# Reading a minibinder interface on carboxylesterase 2

Target, carboxylesterase 2 from Bacillota (possibly one domain of it): MIYELRRPKTIDPEKNYPALFVMHGIGSNEQNMLSLVEGLEKQFFIFSIRGHLVQPPGFAYFTIQGYGKPHREIFDEAIIKLTSFIDYATEQYPLDLKKLYLMGFSQGAILSMTLGLTLGDRIKGIIALSGYIPEFVKEEYNIQSLNQMSLFISHGEIDQVLPYEWGIANNEYFKELGATVTFKSYQVGHTVSMQNLQDYLNWLQDSLDK

Starting minibinder, 63 residues: MEEEKKALKDALRDAFKNGEQYFPVIYYVLVEDKDPELAYYARDLVEKYRKEFGDDDIFFPFA

Here is the predicted structure of the unmutated complex.
Amino acid sequence: MIYELRRPKTIDPEKNYPALFVMHGIGSNEQNMLSLVEGLEKQFFIFSIRGHLVQPPGFAYFTIQGYGKPHREIFDEAIIKLTSFIDYATEQYPLDLKKLYLMGFSQGAILSMTLGLTLGDRIKGIIALSGYIPEFVKEEYNIQSLNQMSLFISHGEIDQVLPYEWGIANNEYFKELGATVTFKSYQVGHTVSMQNLQDYLNWLQDSLDK
Amino acid sequence: MEEEKKALKDALRDAFKNGEQYFPVIYYVLVEDKDPELAYYARDLVEKYRKEFGDDDIFFPFA
Repeated sequence: MIYELRRPKTIDPEKNYPALFVMHGIGSNEQNMLSLVEGLEKQFFIFSIRGHLVQPPGFAYFTIQGYGKPHREIFDEAIIKLTSFIDYATEQYPLDLKKLYLMGFSQGAILSMTLGLTLGDRIKGIIALSGYIPEFVKEEYNIQSLNQMSLFISHGEIDQVLPYEWGIANNEYFKELGATVTFKSYQVGHTVSMQNLQDYLNWLQDSLDK
Repeated sequence: MEEEKKALKDALRDAFKNGEQYFPVIYYVLVEDKDPELAYYARDLVEKYRKEFGDDDIFFPFA
């Protein structure tokens, strides 16, 4: 997969670093997400991953059959490709394997949450912005233990692309599976507000310090 | 194409002018995937109108 890398300017050869894997929404790209994580490269290896499908004006990771219903085989392939990328990154870079984080907006949030369910305790935390969990993931994927995982889940209350109720459902689902969830909502549509950004950055720093 | 471009331009301009949500207007272009030219046109229009109308959003799905 094609990606943008950001990292600390000076690397201590005896240190392993926390990692943040970042996934964009439909029709966007890996450059777009970098503004949402600006400054984190002081502490993190940041991997902003490009979707492997062309979707003008940018890219996508999967296509949909209908509202909230990804094409199953294309979605399964995206999860396999992203899992393989994470494995590649942990082999190629000095990453702290106890401090792997996922982040995504929209399509990227859907994938981040799905990867969390399939990778389990390999992932310390997830920032999931305005996503959902496909029904076939809940019903047919091999769901791992999430007791040590924490999530920041957020959604716009007036989102006209993916309904706010789906964000509430994400919060409830991960809590039922034993994850620690911080759920935030904002009076916005399908986007990320300044308060949303400040809240997940603060959450991430608190998570990293523990 | 000219008719589709005009309709898209009018809808996006009205959304920005009235402080309404513009992403639903573009979302159908993305999921319908009718013509890449229309998708690139939508990106250019949004970039133009964000500058013209002073959009406060820090995150832009097409940026």

The site consists mostly of target loops. The binder's second helix and the loop before it meet target I158, Q160, V161 and H190. The far end of that helix reaches target Q55, and the third helix covers target P56 and P57. The binder's C-terminal loop, or tail, lies across a hydrophobic patch that includes target M33, L36, F105 and V192.

All structures, and all verdicts on binding, are computed rather than measured. Each candidate makes its changes to the best design so far and is compared with it.

## Candidate 1

Q: Binder I58 rests on target S193, M194 and L197, and binder F62 on target P57. What does I58W + F62M do?

A: Predicted affinity is much lower, and no reliable binding pose emerges. Tryptophan may be too bulky here, though the loss of the ring at 62 could also matter.

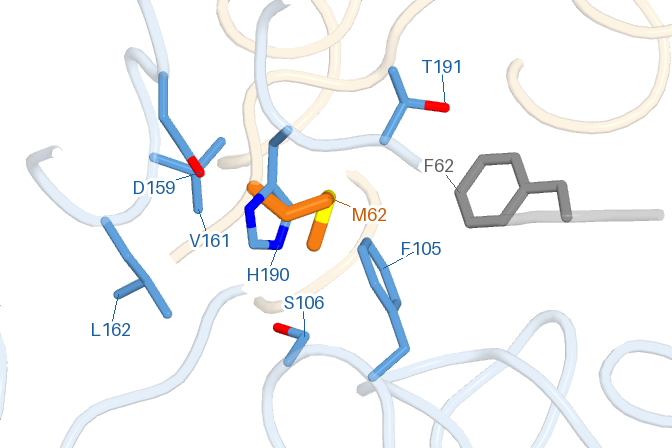
F62M overlaid on the earlier pose near target F105, V161 and H190, with the old side chain gray, the new one orange and target residues blue. In every panel, a dashed line is a polar contact in that particular model; the discussion ignores those that don't recur across predictions.

## Candidate 2

Q: Binder R43 and F62 both touch target P57. How does R43F + F62D fare?

A: It comes out far behind in the prediction, with its placement uncertain. A charged aspartate is probably a poor partner for proline's nonpolar ring, but neither change is tested alone.

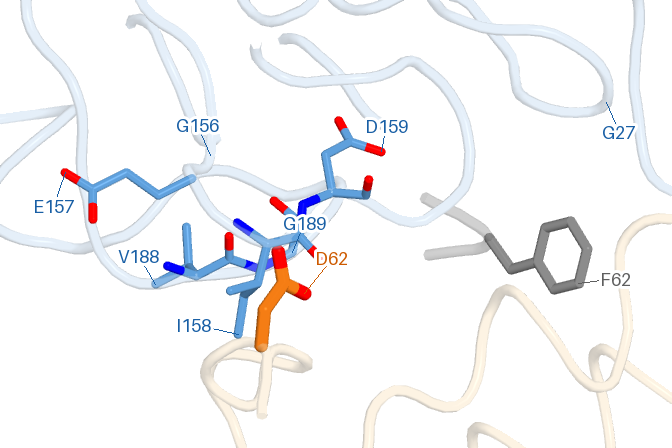
F62D overlaid on the earlier pose, with target G27, I158 and D159.

## Candidate 3

Q: Binder Y27 leans on target V161, and the backbone of binder P61 hydrogen-bonds to target S28. What follows from Y27M + P61S?

A: The candidate is much less likely to bind, by the model, and has no dependable pose. Losing tyrosine's flat face or proline's rigidity could explain this.

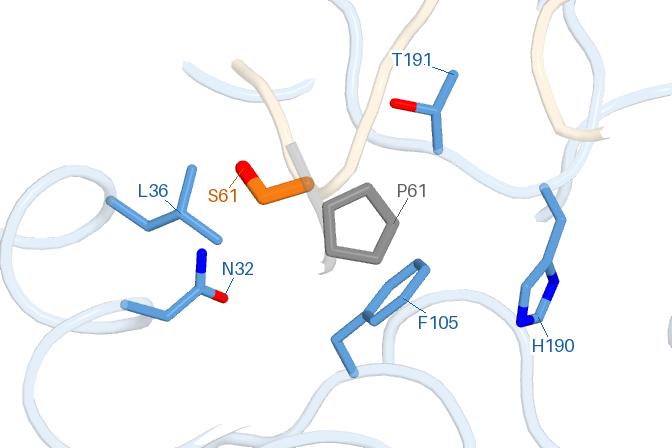
P61S overlaid on the earlier pose, with target N32, L36 and F105.

## Candidate 4

Q: Binder Y27 contacts target V161, while binder A63 only grazes target N32. What about Y27M + A63Y?

A: Predicted affinity is far lower, and the pose is unresolved. Y27M is shared with candidate 3, which suggests, without proving it, that the ring at 27 matters.

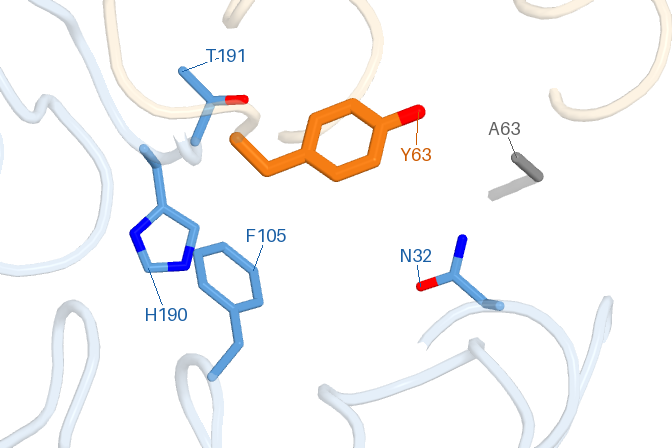
A63Y overlaid on the earlier pose, with target N32, F105 and H190.

## Candidate 5

Q: The backbones of binder F60 and P61 hydrogen-bond to target N32 and S28, respectively. What does F60A + P61K do?

A: It is predicted to destabilize the complex greatly, leaving no trustworthy pose. Side chains influence backbone shape, so these two may help hold the tail in position.

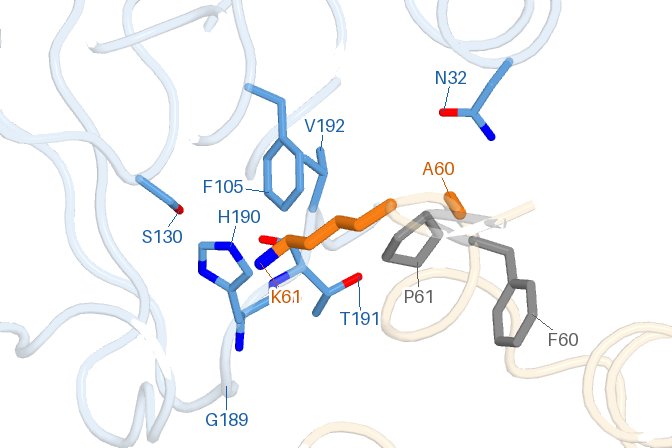
F60A + P61K overlaid on the earlier pose, with target N32, F105 and T191.

## Candidate 6

Q: Binder F23 lies against target V161 and H190, and binder A39 against target P56. How does F23L + A39Q compare?

A: It falls far behind in the prediction and cannot be placed reliably. Glutamine may not fit where alanine's methyl group sits, although the leucine could contribute.

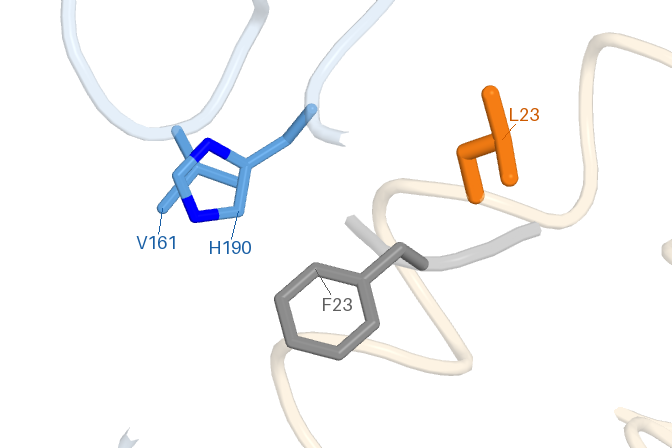
F23L overlaid on the earlier pose, with target V161 and H190.

## Candidate 7

Q: Binder L30 hydrogen-bonds through its backbone to target Q55, and binder Y40 covers target P56 and P57. What comes of L30E + Y40H?

A: By the model, binding is much less likely, and no clear pose forms. Both changes add polarity near the target's prolines, which plausibly prefer nonpolar partners.

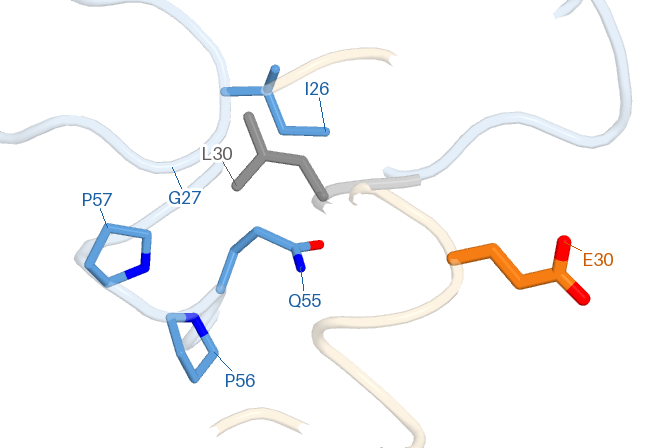
L30E overlaid on the earlier pose, with target Q55, P56 and P57.

## Candidate 8

Q: Binder F23 touches target V161 and H190, and the backbone of binder L30 bonds to target Q55. What does F23E + L30V do?

A: Predicted affinity is much higher, and both changes carry forward. Binder E23 retains contact with target H190, and binder V30 keeps the backbone bond. Binder V31 now meets target I26, while binder P61 loses its bond to target S28. The shorter valine may let the helix settle better, but the credit cannot be divided between the changes.

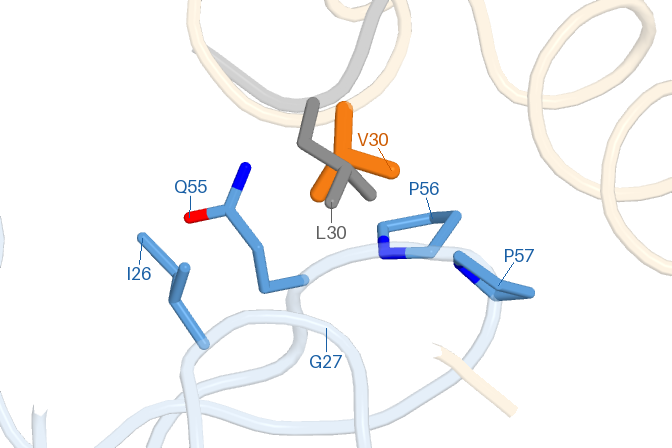
L30V with target I26, Q55 and P57.

## Candidate 9

Q: Binder V31 sits against target I26 and I64, and binder F62 now just brushes target I26 and G27. How does V31L + F62Y fare?

A: It comes out behind in the prediction. Binder L31 additionally reaches target Y67, binder Y62 meets target P57, and binder Y27 and V30 gain target I26. These added contacts do not explain the decline.

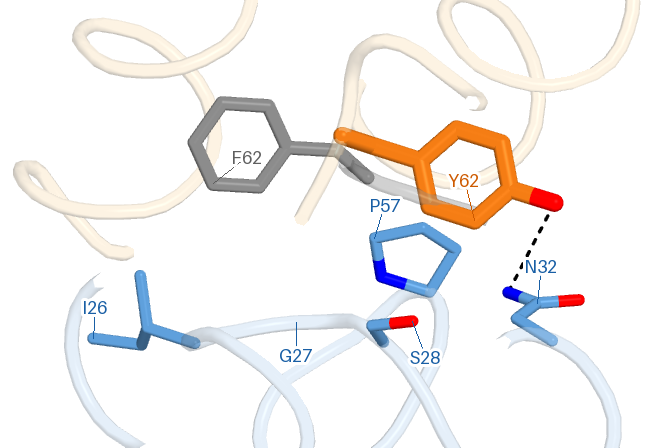
F62Y with target I26, G27 and P57.

## Candidate 10

Q: The backbone of binder V30 bonds to target Q55, and binder Y40 spans target P56 and P57. What about V30T + Y40I?

A: The pair is predicted to destabilize the complex severely, and the pose is uncertain. Threonine resembles valine in shape, so its hydroxyl may be the problem, or else the missing ring at 40.

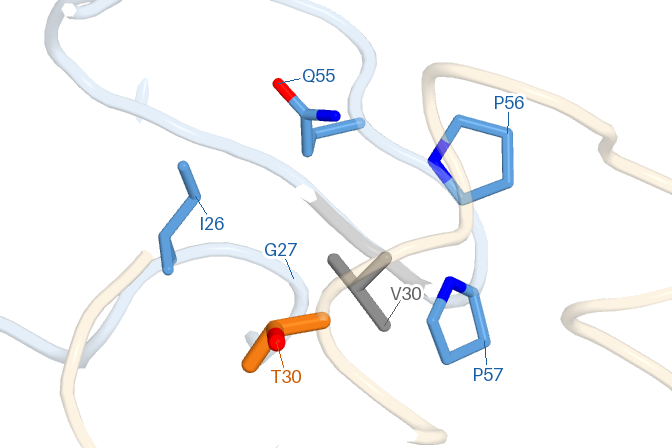
V30T overlaid on the earlier pose, with target I26, Q55 and P57.

## Candidate 11

Q: Binder V30 has its backbone bond to target Q55, and binder D57 touches target T191. What follows from V30I + D57N?

A: Predicted affinity is about the same, so the pair is not kept. Binder I30 preserves the bond and nestles against target G27, Q55 and P57. Binder N57 stays on target T191, and binder I58 gains a backbone-to-backbone hydrogen bond with target V192. Position 30 apparently tolerates a slightly larger branched hydrophobic residue.

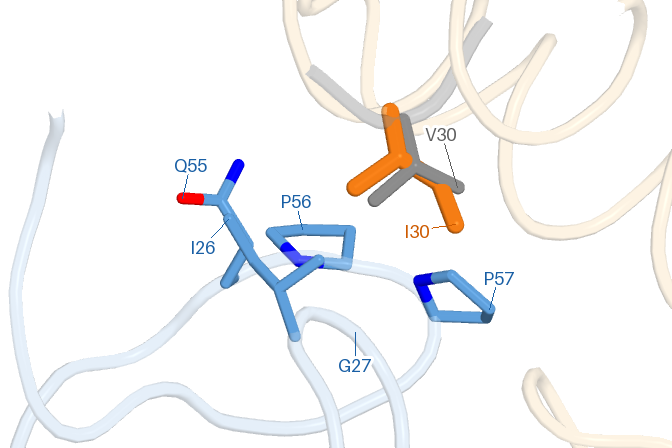
V30I with target G27, Q55 and P57.

## Candidate 12

Q: Binder P36 meets target P56, and binder I58 currently lies on target L36, M194 and L197. What does P36L + I58T do?

A: The prediction puts it far behind. Binder L36 still meets target P56 and binder F62 gains target S28, but binder T58 contacts target T191 and S193 instead of the hydrophobic residues. Losing that nonpolar packing is a plausible cause.

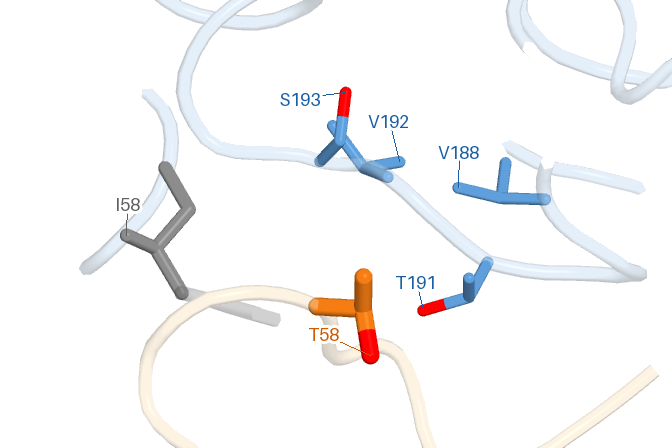
I58T with target T191 and S193, the old binder overlaid on the new pose.

## Candidate 13

Q: Binder Y28 has no consistent target contact, and binder D57 rests on target T191. How does Y28K + D57N compare?

A: It comes out far ahead in the prediction, and both changes carry forward. Binder K28 also lacks a steady partner, and binder N57 remains on target T191. Binder Y27 gains target I26 and H190, and binder V30 gains target P57. Since D57N brings no net gain in candidate 11, Y28K may help indirectly by adjusting how the helix sits, but it is never tested alone.

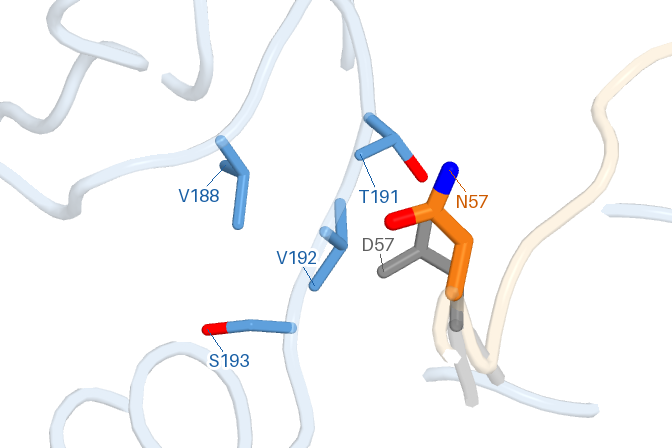
D57N with target T191, V192 and S193.

## Candidate 14

Q: Binder V30 and R43 both touch target P57, and the valine's backbone bonds to target Q55. What comes of V30S + R43F?

A: Predicted affinity is much lower. The pose shifts, rearranging contacts around target Q160 and H190. Binder F43 still touches target P57, whereas binder S30 leaves it and adds hydrogen bonds to target Q55 and the backbone of target P56. Those bonds may not repay the cost of taking a hydroxyl out of water, though R43F could share the blame.

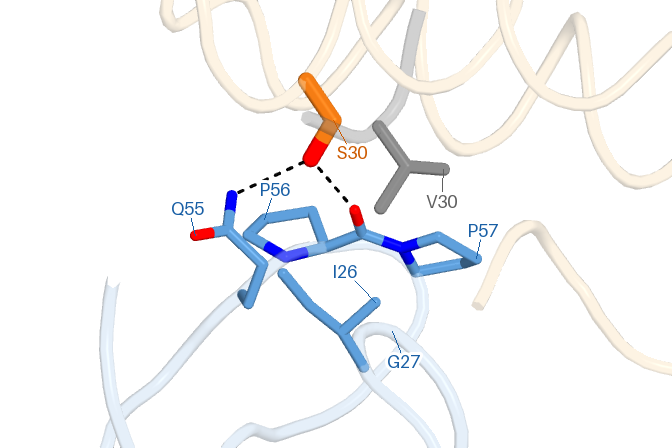
V30S with target Q55, P56 and P57.

## Candidate 15

Q: Binder Y27 bridges target I26, V161 and H190, and the backbone of binder F60 bonds to target N32. What about Y27A + F60D?

A: The model finds it far less likely to bind and offers no reliable pose. Alanine presumably cannot span the surface that tyrosine covers, and aspartate may unsettle the tail.

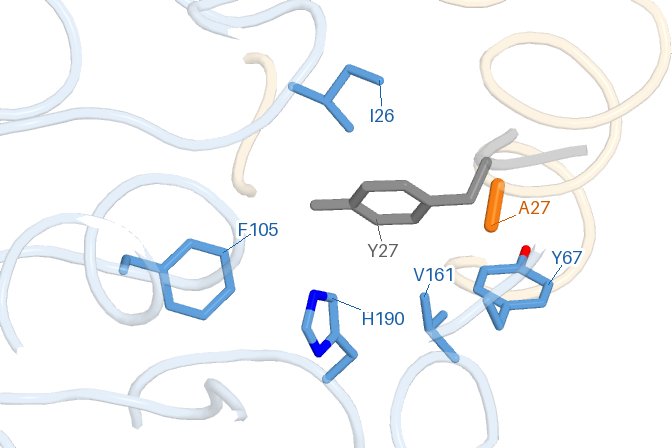
Y27A with target I26, V161 and H190.

## Candidate 16

Q: Binder P36 touches target P56, while binder P61 touches target F105 and again has its backbone bond to target S28. How does P36V + P61I fare?

A: It lands far behind in the prediction, without a settled pose. Both replacements are nonpolar, so proline's constraint on the backbone may be what is missing.

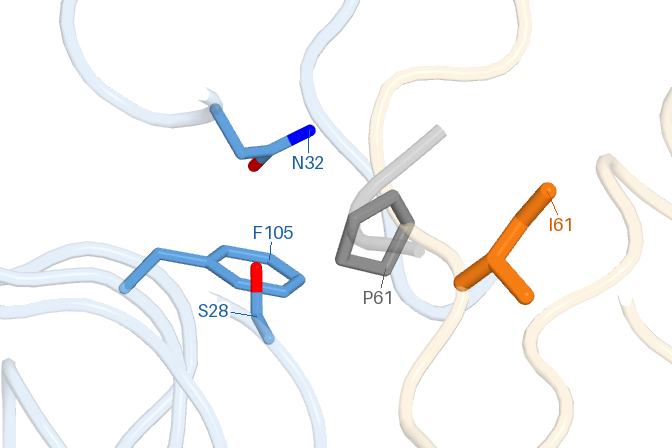
P61I overlaid on the earlier pose, with target S28, N32 and F105.

## Candidate 17

Q: Binder F59 sits among target N32, M33, L36, F105 and V192, its backbone bonded to target T191. Binder F62 touches target G27 and P57. What does F59A + F62W do?

A: It is predicted to destabilize the complex greatly. Binder A59 loses target N32, M33 and F105, and binder Y27 loses target I26 and H190. The tail gains backbone bonds with target V192, and binder W62 adds target S28, but these probably cannot offset an underfilled hydrophobic patch.

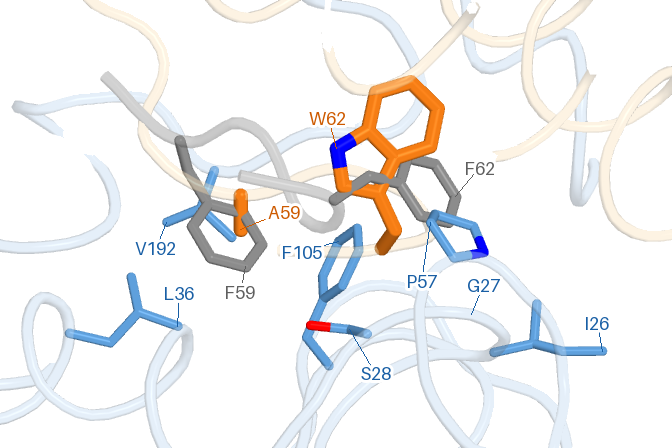
F59A + F62W with target L36, P57, F105 and V192.

## Candidate 18

Q: Binder Y40 covers target P56 and P57, and binder F59 occupies the patch around target M33 and F105. What follows from Y40L + F59Y?

A: Predicted affinity is lower. Binder Y59 keeps the phenylalanine's contacts, but binder L40 loses target P56 and binder I58 loses target S193. Thinner coverage of the prolines, or a hydroxyl in nonpolar surroundings, may be responsible.

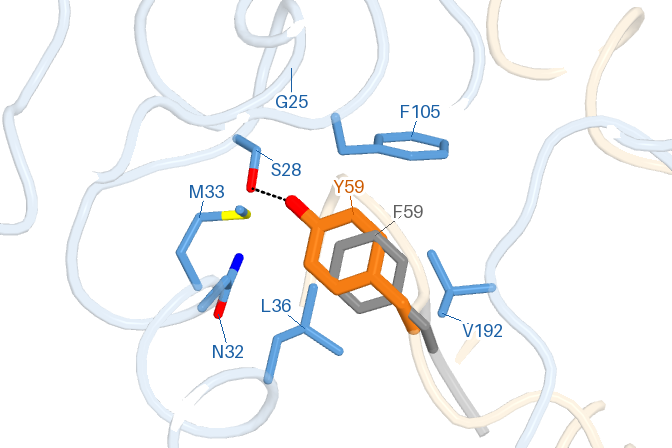
F59Y with target M33, L36 and F105.

## What this target wants

The best design overall is candidate 13, which carries F23E + Y28K + L30V + D57N and has much higher predicted affinity than the start.

Final sequence: MEEEKKALKDALRDAFKNGEQYEPVIYKVVVEDKDPELAYYARDLVEKYRKEFGDDNIFFPFA

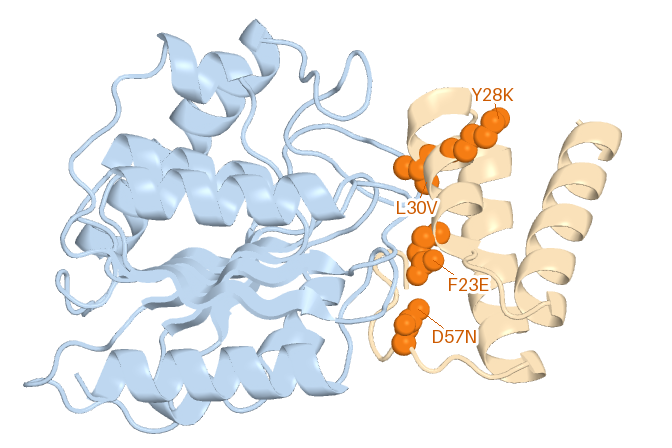
The final complex, with the target pale blue, the binder pale orange and side chains that differ from the start as orange spheres.

Because the changes come in pairs, each positional preference is an inference. On the binder's second helix, the predictions favor tyrosine at 27, spanning target I26, V161 and H190. They also favor valine or isoleucine at 30, beside target Q55 and P57, and valine at 31, against target I26 and I64. Binder positions 23 and 28 need not be aromatic, since the best design has glutamate and lysine there.

Over target P56 and P57, the predictions favor keeping binder P36, a small A39, an aromatic Y40 and R43. In the tail, they favor hydrophobic I58 and F59, with the ring on target M33, L36, F105 and V192. Around these sit binder N57, the backbone hydrogen bonds of binder F60 and P61, and phenylalanine at 62.

The predictions argue against polar side chains at binder positions 30 and 58, a very bulky one at 58, removing the rings at 27, 40 or 59, and replacing the prolines at 36 or 61. They favor preserving well-fitted nonpolar packing over simply adding contacts or hydrogen bonds.